The target is the DUF2922 domain-containing protein from Sporosarcina; the binder is a nanobody. Residues of both are numbered sequentially along the chains shown, not by an antibody scheme.

Target sequence: MSEFQITLHFNDNESFIMNLPASSLEDASVKVTQMIQDKHIHQDIKKDSYIKGYNLGMVQRFHVSNR

Starting nanobody: QVQLVESGGGLVQPGGSLRLSCVASGFPVYGFLINWFRQAPGKEREFVAGVLGTASRTYYADSVKGRFTVSRDDAKNTVYLQMNSLKPEDTGVYYCKRSASGEEDDLWGQGTQVTVSS

Co-folded model of the target and the binder:
Amino acid sequence: MSEFQITLHFNDNESFIMNLPASSLEDASVKVTQMIQDKHIHQDIKKDSYIKGYNLGMVQRFHVSNR
Amino acid sequence: QVQLVESGGGLVQPGGSLRLSCVASGFPVYGFLINWFRQAPGKEREFVAGVLGTASRTYYADSVKGRFTVSRDDAKNTVYLQMNSLKPEDTGVYYCKRSASGEEDDLWGQGTQVTVSS
Repeated sequence: MSEFQITLHFNDNESFIMNLPASSLEDASVKVTQMIQDKHIHQDIKKDSYIKGYNLGMVQRFHVSNR
Repeated sequence: QVQLVESGGGLVQPGGSLRLSCVASGFPVYGFLINWFRQAPGKEREFVAGVLGTASRTYYADSVKGRFTVSRDDAKNTVYLQMNSLKPEDTGVYYCKRSASGEEDDLWGQGTQVTVSS
């Protein structure tokens, strides 16, 4: 099973990239859609000792590509 | 600073059970995607099971569906893999992984050996 790259786009031109295991582009798209529906809060831990959270329930658009 | 540590592997007979633990340090498991992989001798690492997102949705490779259960305990910052009805083909080193996201690279644990043999 490969990993796929997910590019999430939010308001104000902010974007975030994450990777996840999936069997196909279609399967990865389903998993991303489920995370959006579930309002998954993904964290991004910066070296400068702060934590940023991305509420996937606020995603405007996304695309899936091979990693 | 950040790490994943697997434990609970061992030698068991076919039909037996094991429970693996993956303890995370330096970040909370619920804020990331944590997945189990395994590697048999001479083969590439393959996906086994994972917990997807804050709602704790679970996904399984076809070869383990109905036999393995993944779960997450946020209070202990741990992901578990309950392995039942073990078969010789389940033999391998089991790893947990946090896939790369944002500026964070892939993070792998050191692995725990599971051997299923008579």

The structures and the outcomes below are all computed, not measured: each verdict on binding is a prediction that rests on how a model scores the interface.

## Trial 1: E104->R

E104 sits in CDR3 of the nanobody, where its negative charge lies close to the target's D44, a like charge. The substitution E104->R puts a positive side chain there instead.

The modelled interaction gets weaker, so the starting design remains the running best. This is not for lack of contacts: R104 packs against the target's I45 and its side chain hydrogen-bonds to the I45 backbone. The contacts don't explain the loss. One possible reason is that a positive charge is unwelcome near the target's neighbouring lysines, K46 and K47.

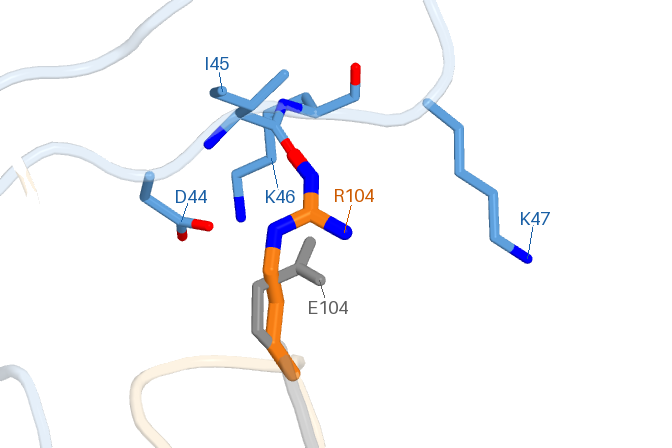
Close-up of E104->R, with the old side chain in gray, the new one in orange and target residues D44, I45, K46 and K47 in blue. The close-ups each come from a single predicted structure, whose polar contacts are dashed; some don't hold up in repeat predictions, and the text doesn't count them.

## Trial 2: G102->D

G102, also in CDR3, has no side chain to offer. Its contribution is a backbone-to-backbone hydrogen bond with I17, on one of the target's strands. The substitution G102->D adds a short, negatively charged side chain.

The modelled interaction becomes much weaker, and the starting design stays in place. D102 forms a salt bridge with the target's K46, but the backbone bond to I17 is gone. Nearby, A100 loses its backbone-to-backbone bond with N19, S99 no longer packs on N19, and S101 no longer packs on F16. The likely reason is that the new side chain disturbs the backbone pairing of this loop, which one added salt bridge does not repay.

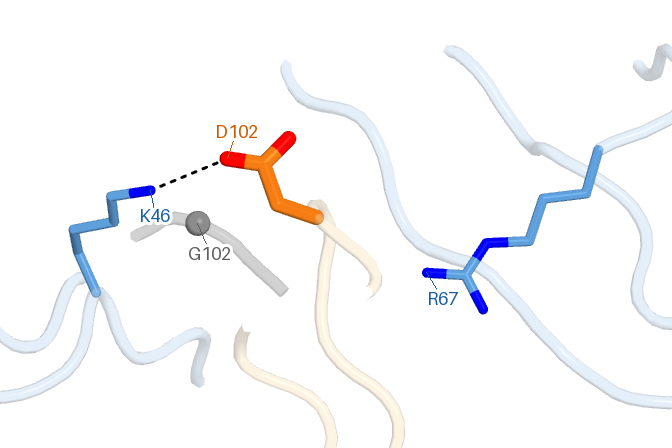
Close-up of G102->D, with the old binder laid onto the new pose and target residues K46 and R67 drawn.

## Trial 3: R57->M

R57 lies in CDR2. It packs on the target's Q34 and D38 and forms a salt bridge with D38. The substitution R57->M keeps a long side chain but removes the charge.

The result is a large loss in the modelled interaction; nothing is carried forward. M57 still packs on both Q34 and D38, so what disappears is the salt bridge. That suggests the positive charge facing D38 matters more here than the packing.

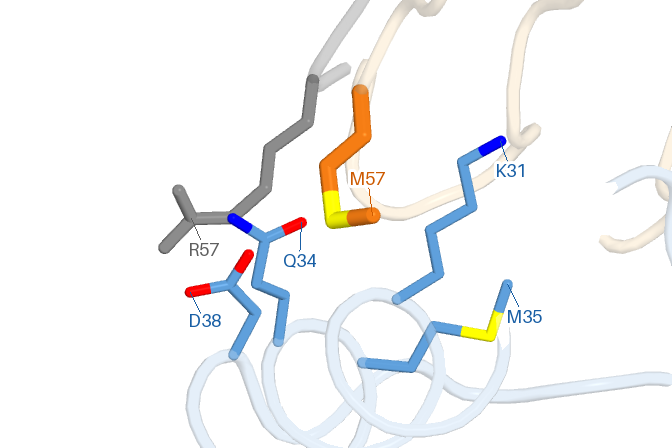
Close-up of R57->M, with target residues K31, Q34, M35 and D38 drawn.

## Trial 4: Y59->Q/S101->Y

Two substitutions come together. Y59, in CDR2, packs on the target's K31 and hydrogen-bonds to Q34; it becomes glutamine. S101, in CDR3, packs on F16, M18 and H42 and hydrogen-bonds to H42; it becomes tyrosine.

With both in place, the modelled interaction is far weaker, and the running best does not change. The model finds no placement of this variant that can be trusted, so its new contacts are unknown. Losing an aromatic ring at 59 and forcing a bulky one in at 101 could each do harm, but the pair cannot be separated here.

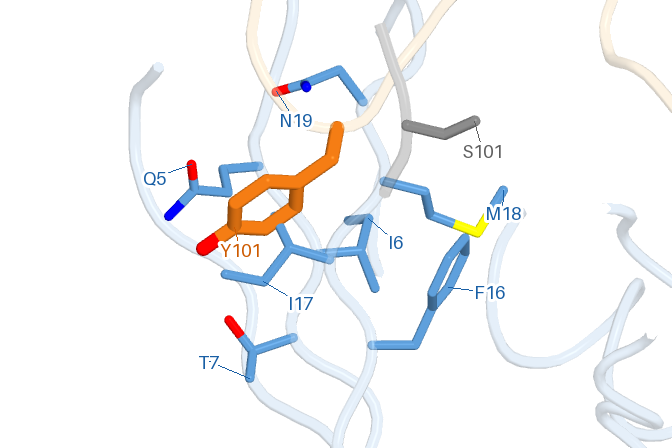
Close-up of S101->Y, with the variant laid onto the earlier design's pose and target residues Q5, I6, T7, F16, I17, M18 and N19 drawn.

## Trial 5: S99->P

S99 is a small polar residue in CDR3 that hydrogen-bonds to the target's E3 and packs on N19. The substitution S99->P replaces it with a rigid residue that has no hydroxyl.

The modelled interaction weakens greatly, and the starting design is kept. No reliable pose emerges, so there are no new contacts to read. A plausible reason is that proline's side chain cannot make the hydrogen bond to E3.

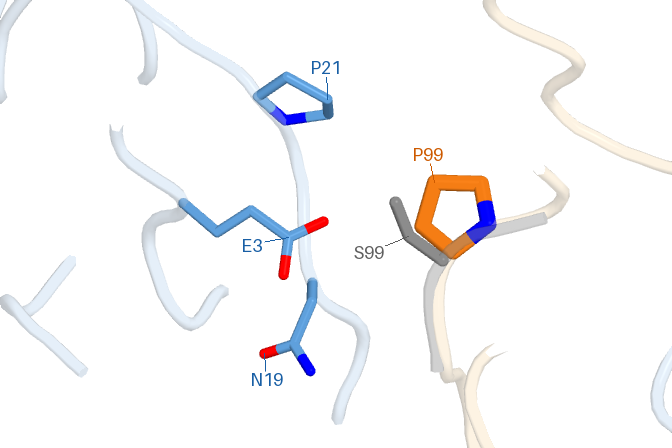
Close-up of S99->P, with target residues E3, N19 and P21 drawn.

## Trial 6: K97->Q

K97, near the start of CDR3, forms a salt bridge with the target's E3, although it also lies close to R67, a like charge. The substitution K97->Q gives a neutral, polar side chain.

Again the modelled interaction gets much weaker, and the starting design is still the one to beat. The variant has no dependable pose. Glutamine relieves any repulsion from R67 but gives up the charge that pairs with E3, and the latter probably counts for more.

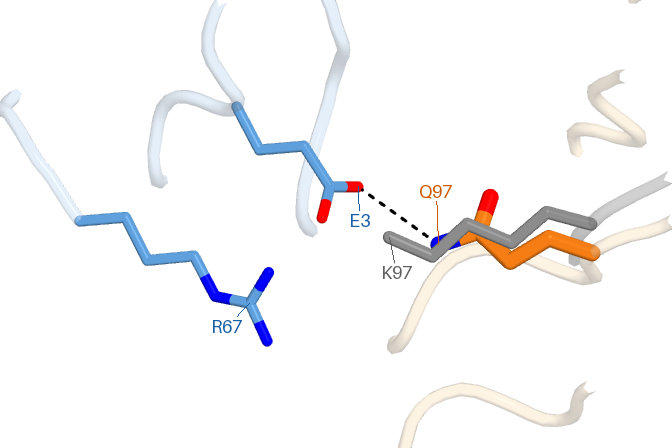
Close-up of K97->Q, with target residues E3 and R67 drawn.

## Trial 7: A55->R/E103->Y

This trial changes two loops at once. A55, in CDR2, packs lightly on the target's D38 and becomes arginine. E103, in CDR3, packs on K46 and forms a salt bridge with it; it becomes tyrosine.

The modelled interaction gets stronger, and the double variant becomes the running best. R55 still packs on D38, now with a positive charge near a negative one. Y103 gives up the salt bridge with K46, while its backbone hydrogen-bonds to D44. The framework residue F37 also gains packing on M1. The opposite charges of R55 and D38 may help, but neither substitution is tested alone, so the gain belongs to the pair.

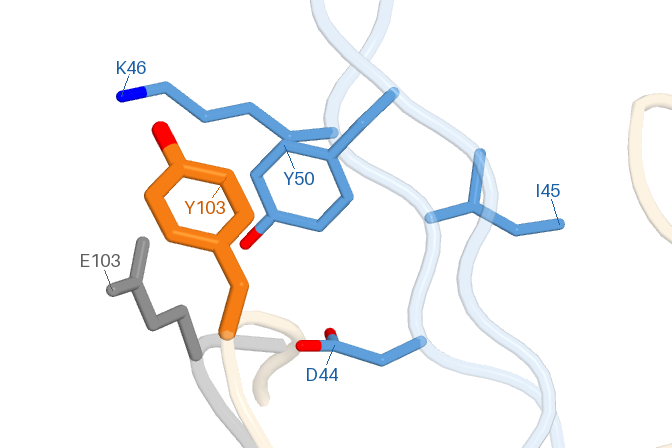
Close-up of E103->Y, with target residues D44, I45, K46 and Y50 drawn.

## Trial 8: L33->N

L33, in CDR1, packs on three greasy target residues: M18, L20 and M35. The substitution L33->N places a polar side chain among them.

The modelled interaction gets far weaker, so the double variant from trial 7 stays the running best. N33 only grazes M18, M35, H40 and H42, and has lost L20. F32 stops packing on H42, and F37 on M1. An uncharged but polar side chain is a poor match for a hydrophobic pocket, which probably accounts for much of the loss.

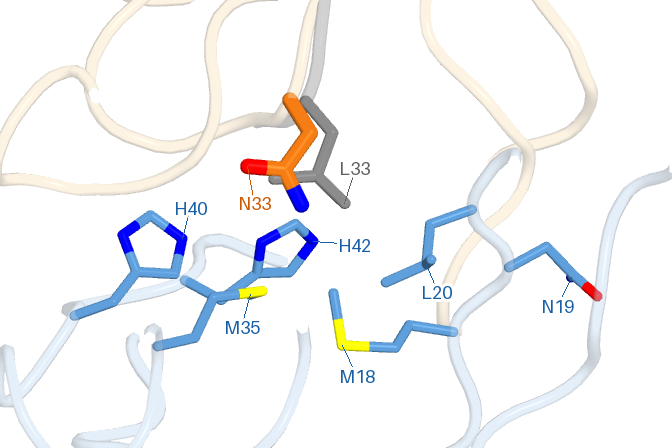
Close-up of L33->N, with target residues M18, N19, L20, M35, H40 and H42 drawn.

## Trial 9: G31->A

G31, in CDR1, works through its backbone, which hydrogen-bonds to the target's H42 and pairs with the backbone of Q43. The substitution G31->A adds a single methyl group.

Here the modelled interaction becomes stronger, and A31 is carried forward. Both backbone contacts survive, and the methyl now packs on Q43. F37 loses its contact with M1, evidently at no great cost. The likely gain is a little extra contact surface from a side chain small enough to leave the backbone bonds alone.

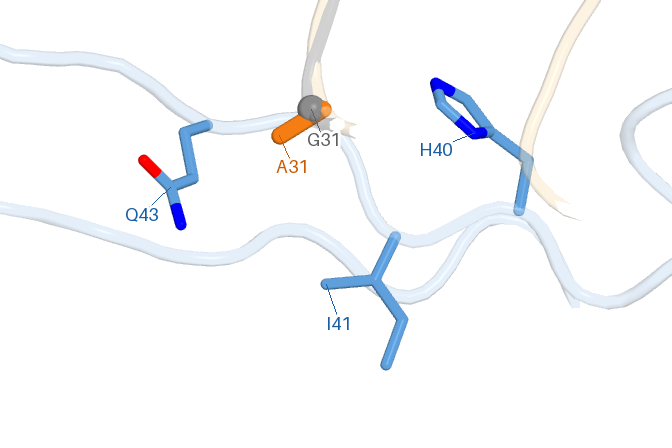
Close-up of G31->A, with target residues H40, I41 and Q43 drawn.

## Trial 10: S101->T

S101 still packs on the target's F16, M18 and H42 and hydrogen-bonds to H42. The substitution S101->T keeps the hydroxyl and adds one methyl group.

The modelled interaction is much weaker for it, and serine stays. T101 keeps its hydrogen bond to H42 and its packing on M18 and H42, but loses F16. E104 gains a hydrogen bond to the backbone of I45, which does not rescue the variant. The site may simply be too tight for anything larger than serine, which would also fit the poor showing of the pair containing S101->Y.

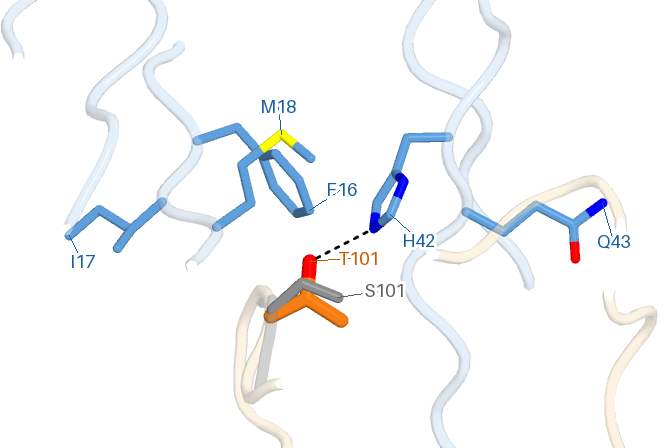
Close-up of S101->T, with target residues F16, I17, M18, H42 and Q43 drawn.

## Trial 11: N35->W

N35, in CDR1, packs on the target's P21. The substitution N35->W brings in a large aromatic side chain.

The modelled interaction is essentially unchanged, and N35 is retained. W35 packs on P21 and also reaches K31. Around it, however, L33 trades M18 for H42, F47 lets go of P21, and L52 lets go of K31, while S99 gains a hydrogen bond to the backbone of N19. The new contacts seem to be offset by those the neighbours lose.

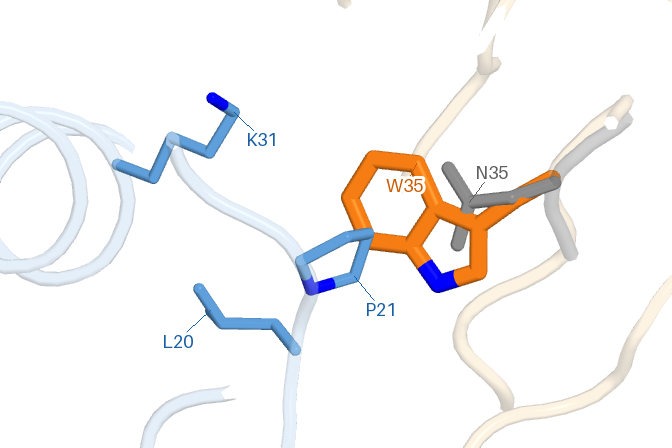
Close-up of N35->W, with target residues L20, P21 and K31 drawn.

## Trial 12: G53->S

G53, in CDR2, makes only slight contact with the target's H40. The substitution G53->S adds a small side chain with a hydroxyl.

The modelled interaction gets stronger, and S53 joins the running best. It packs on M35, D38 and H40 and hydrogen-bonds to D38. Its neighbour T54 now packs on D38 as well, while R55 no longer does. A small polar group probably suits this spot because it can bond to D38 without needing much room.

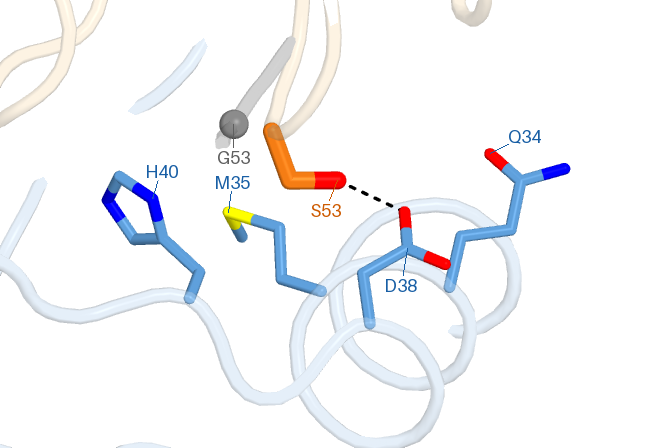
Close-up of G53->S, with target residues Q34, M35, D38 and H40 drawn.

## Trial 13: F32->Q/R57->N

F32, in CDR1, packs on the target's H42, Q43 and I45, and becomes glutamine. R57, with its packing on Q34 and D38 and its salt bridge to D38, becomes asparagine.

Together they leave the modelled interaction far weaker, and neither is kept. Q32 hydrogen-bonds to H42 and to the backbone of Q43, but loses I45. N57 hydrogen-bonds to D38 without the salt bridge. Polar contacts apparently do not replace an aromatic ring and a full charge, though the trial cannot say which loss weighs more.

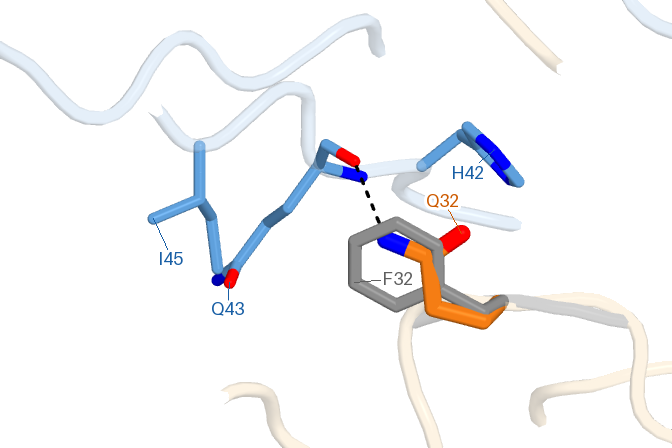
Close-up of F32->Q, with target residues H42, Q43 and I45 drawn.

## Trial 14: F32->L

The same phenylalanine is now changed alone. F32->L keeps the side chain hydrophobic but removes the ring that packs on H42, Q43 and I45.

The modelled interaction again drops by a large margin, and F32 stays. L32 packs on H42 only. T54 regains hydrogen bonds to H40 and to the backbone of I41, without making up the difference. Greasiness alone seems insufficient; the wider aromatic side chain covers more of the target.

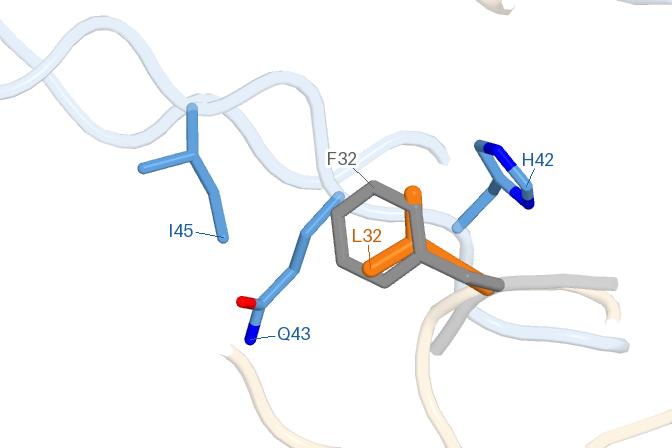
Close-up of F32->L, with target residues H42, Q43 and I45 drawn.

## Trial 15: F32->Y/Y59->I

F32, with the same three contacts, becomes tyrosine, which keeps the ring and adds a hydroxyl. Y59, which in the running best packs on K31, becomes isoleucine.

The pair makes the modelled interaction much weaker, and the running best stands. Y32 packs on H42 and Q43 and hydrogen-bonds to the Q43 backbone, but misses I45. I59 still packs on K31. The added polarity at 32 or the lost ring at 59 could be to blame; the contacts do not decide between them.

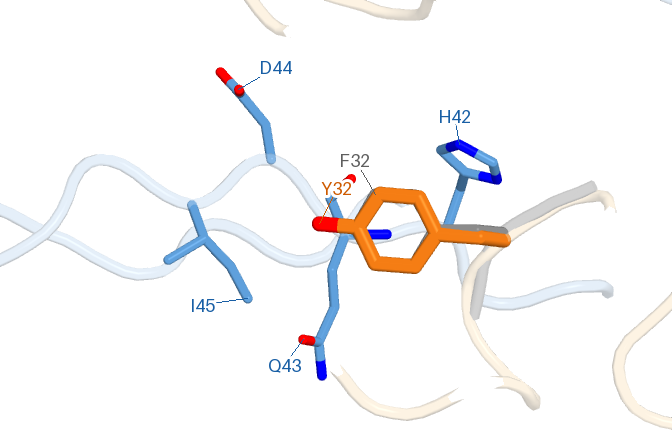
Close-up of F32->Y, with target residues H42, Q43, D44 and I45 drawn.

## Trial 16: E104->F

In the running best, E104 packs on the target's I45. The substitution E104->F offers that residue a large hydrophobic side chain.

The outcome is a much weaker modelled interaction, and E104 remains. F104 still packs on I45, Y59 gains a hydrogen bond to Q34, and Y103 packs on D44. Against that, A100 loses a backbone hydrogen bond to N19, and L52 loses Q34. These shifts look too modest to explain so large a drop. As with arginine, the negative charge near K46 and K47 is gone, which may be part of the reason.

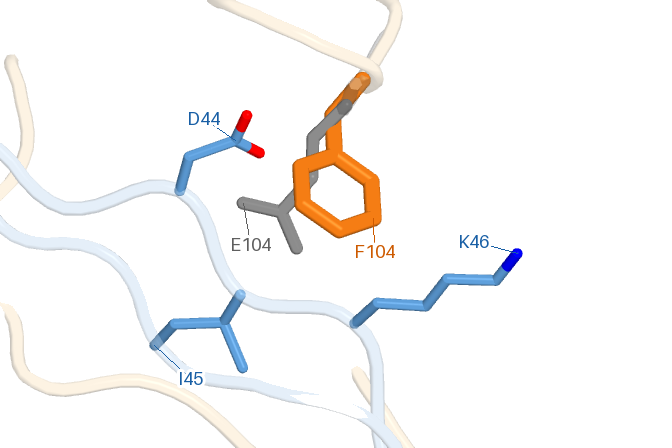
Close-up of E104->F, with target residues D44, I45 and K46 drawn.

## Trial 17: Y59->R/S99->R

Two arginines enter together. One replaces Y59, which packs on the target's K31; the other replaces S99, which hydrogen-bonds to E3 and packs on N19.

The modelled interaction falls sharply, and both original residues are kept. The model settles on no credible pose, so the new contacts are unknown. A positive charge at 59 would sit near K31, a likely source of repulsion, but this pair alone does not show which arginine does the damage.

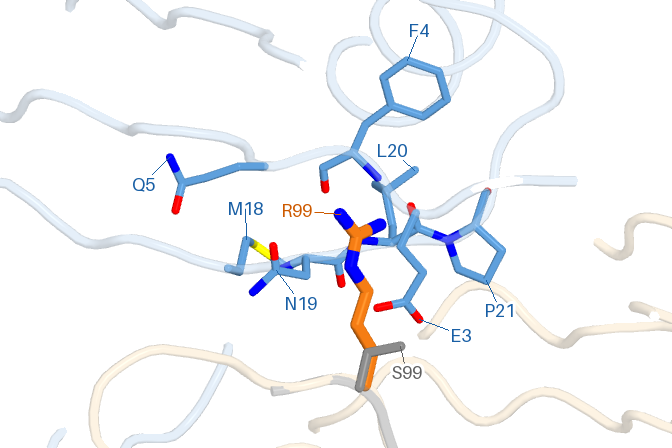
Close-up of S99->R, with the variant laid onto the earlier design's pose and target residues E3, F4, Q5, M18, N19, L20 and P21 drawn.

## Trial 18: Y59->R

This trial makes the CDR2 substitution by itself: Y59, packed on K31, becomes arginine while S99 is left alone.

The modelled interaction is again far weaker, and Y59 stays. There is still no trustworthy pose. Y59->R is therefore enough to cause a large predicted loss, consistent with a lost ring and a positive charge set near K31. What S99->R adds to the harm remains open.

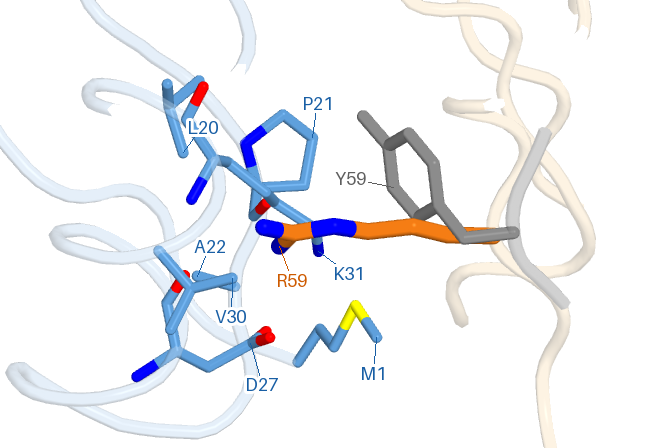
Close-up of Y59->R, with the variant laid onto the earlier design's pose and target residues M1, L20, P21, A22, D27, V30 and K31 drawn.

## The best design and what the target wants

The overall best is the design from trial 12, which carries G31->A, G53->S, A55->R and E103->Y. Its modelled interaction is far stronger than that of the starting nanobody.

Final nanobody: QVQLVESGGGLVQPGGSLRLSCVASGFPVYAFLINWFRQAPGKEREFVAGVLSTRSRTYYADSVKGRFTVSRDDAKNTVYLQMNSLKPEDTGVYYCKRSASGYEDDLWGQGTQVTVSS

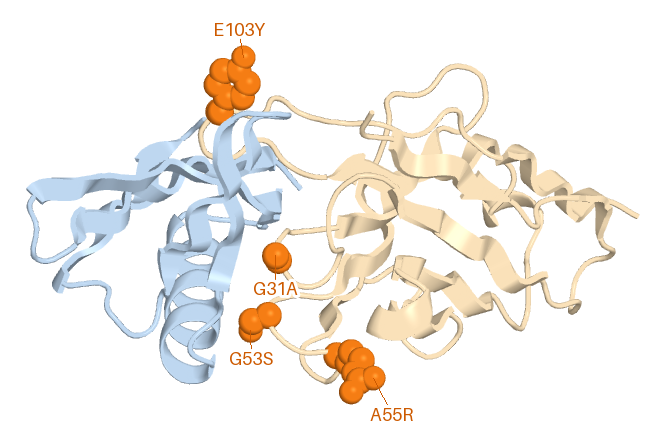
The whole final complex, with the target in pale blue, the binder in pale orange and the side chains that differ from the start shown as orange spheres.

The predictions favor a binder that matches this target's mix of greasy and charged patches. In CDR1, position 33 needs a hydrophobic side chain for M18, L20 and M35. Position 32 is best left as phenylalanine: leucine alone fails, and glutamine and tyrosine fail in company, all three losing I45. Alanine at 31 adds contact while sparing the backbone bonds. Position 35 is more tolerant, since tryptophan changes little.

In CDR2, D38 is the anchor. Arginine at 57 supplies a charge that methionine cannot, and serine at 53 adds a hydrogen bond. Position 59 favors tyrosine and should not carry a positive charge near K31; the evidence against glutamine and isoleucine comes only from pairs.

In CDR3, keep lysine at 97 for E3, serine at 99, and glycine at 102, where backbone pairing matters. Serine at 101 looks close to the size limit, as even threonine costs a great deal. Glutamate at 104 outperforms both arginine and phenylalanine, for reasons the contacts leave unclear. Arginine at 55 and tyrosine at 103 are favored as a pair, and their separate worth is unknown.

The main things to avoid are polar groups in the greasy pocket, lost charges opposite E3 and D38, and bulk where the CDR3 loop lies close to the target. New contacts are not enough in themselves: several losing variants gain a hydrogen bond or a salt bridge while giving up something the model values more.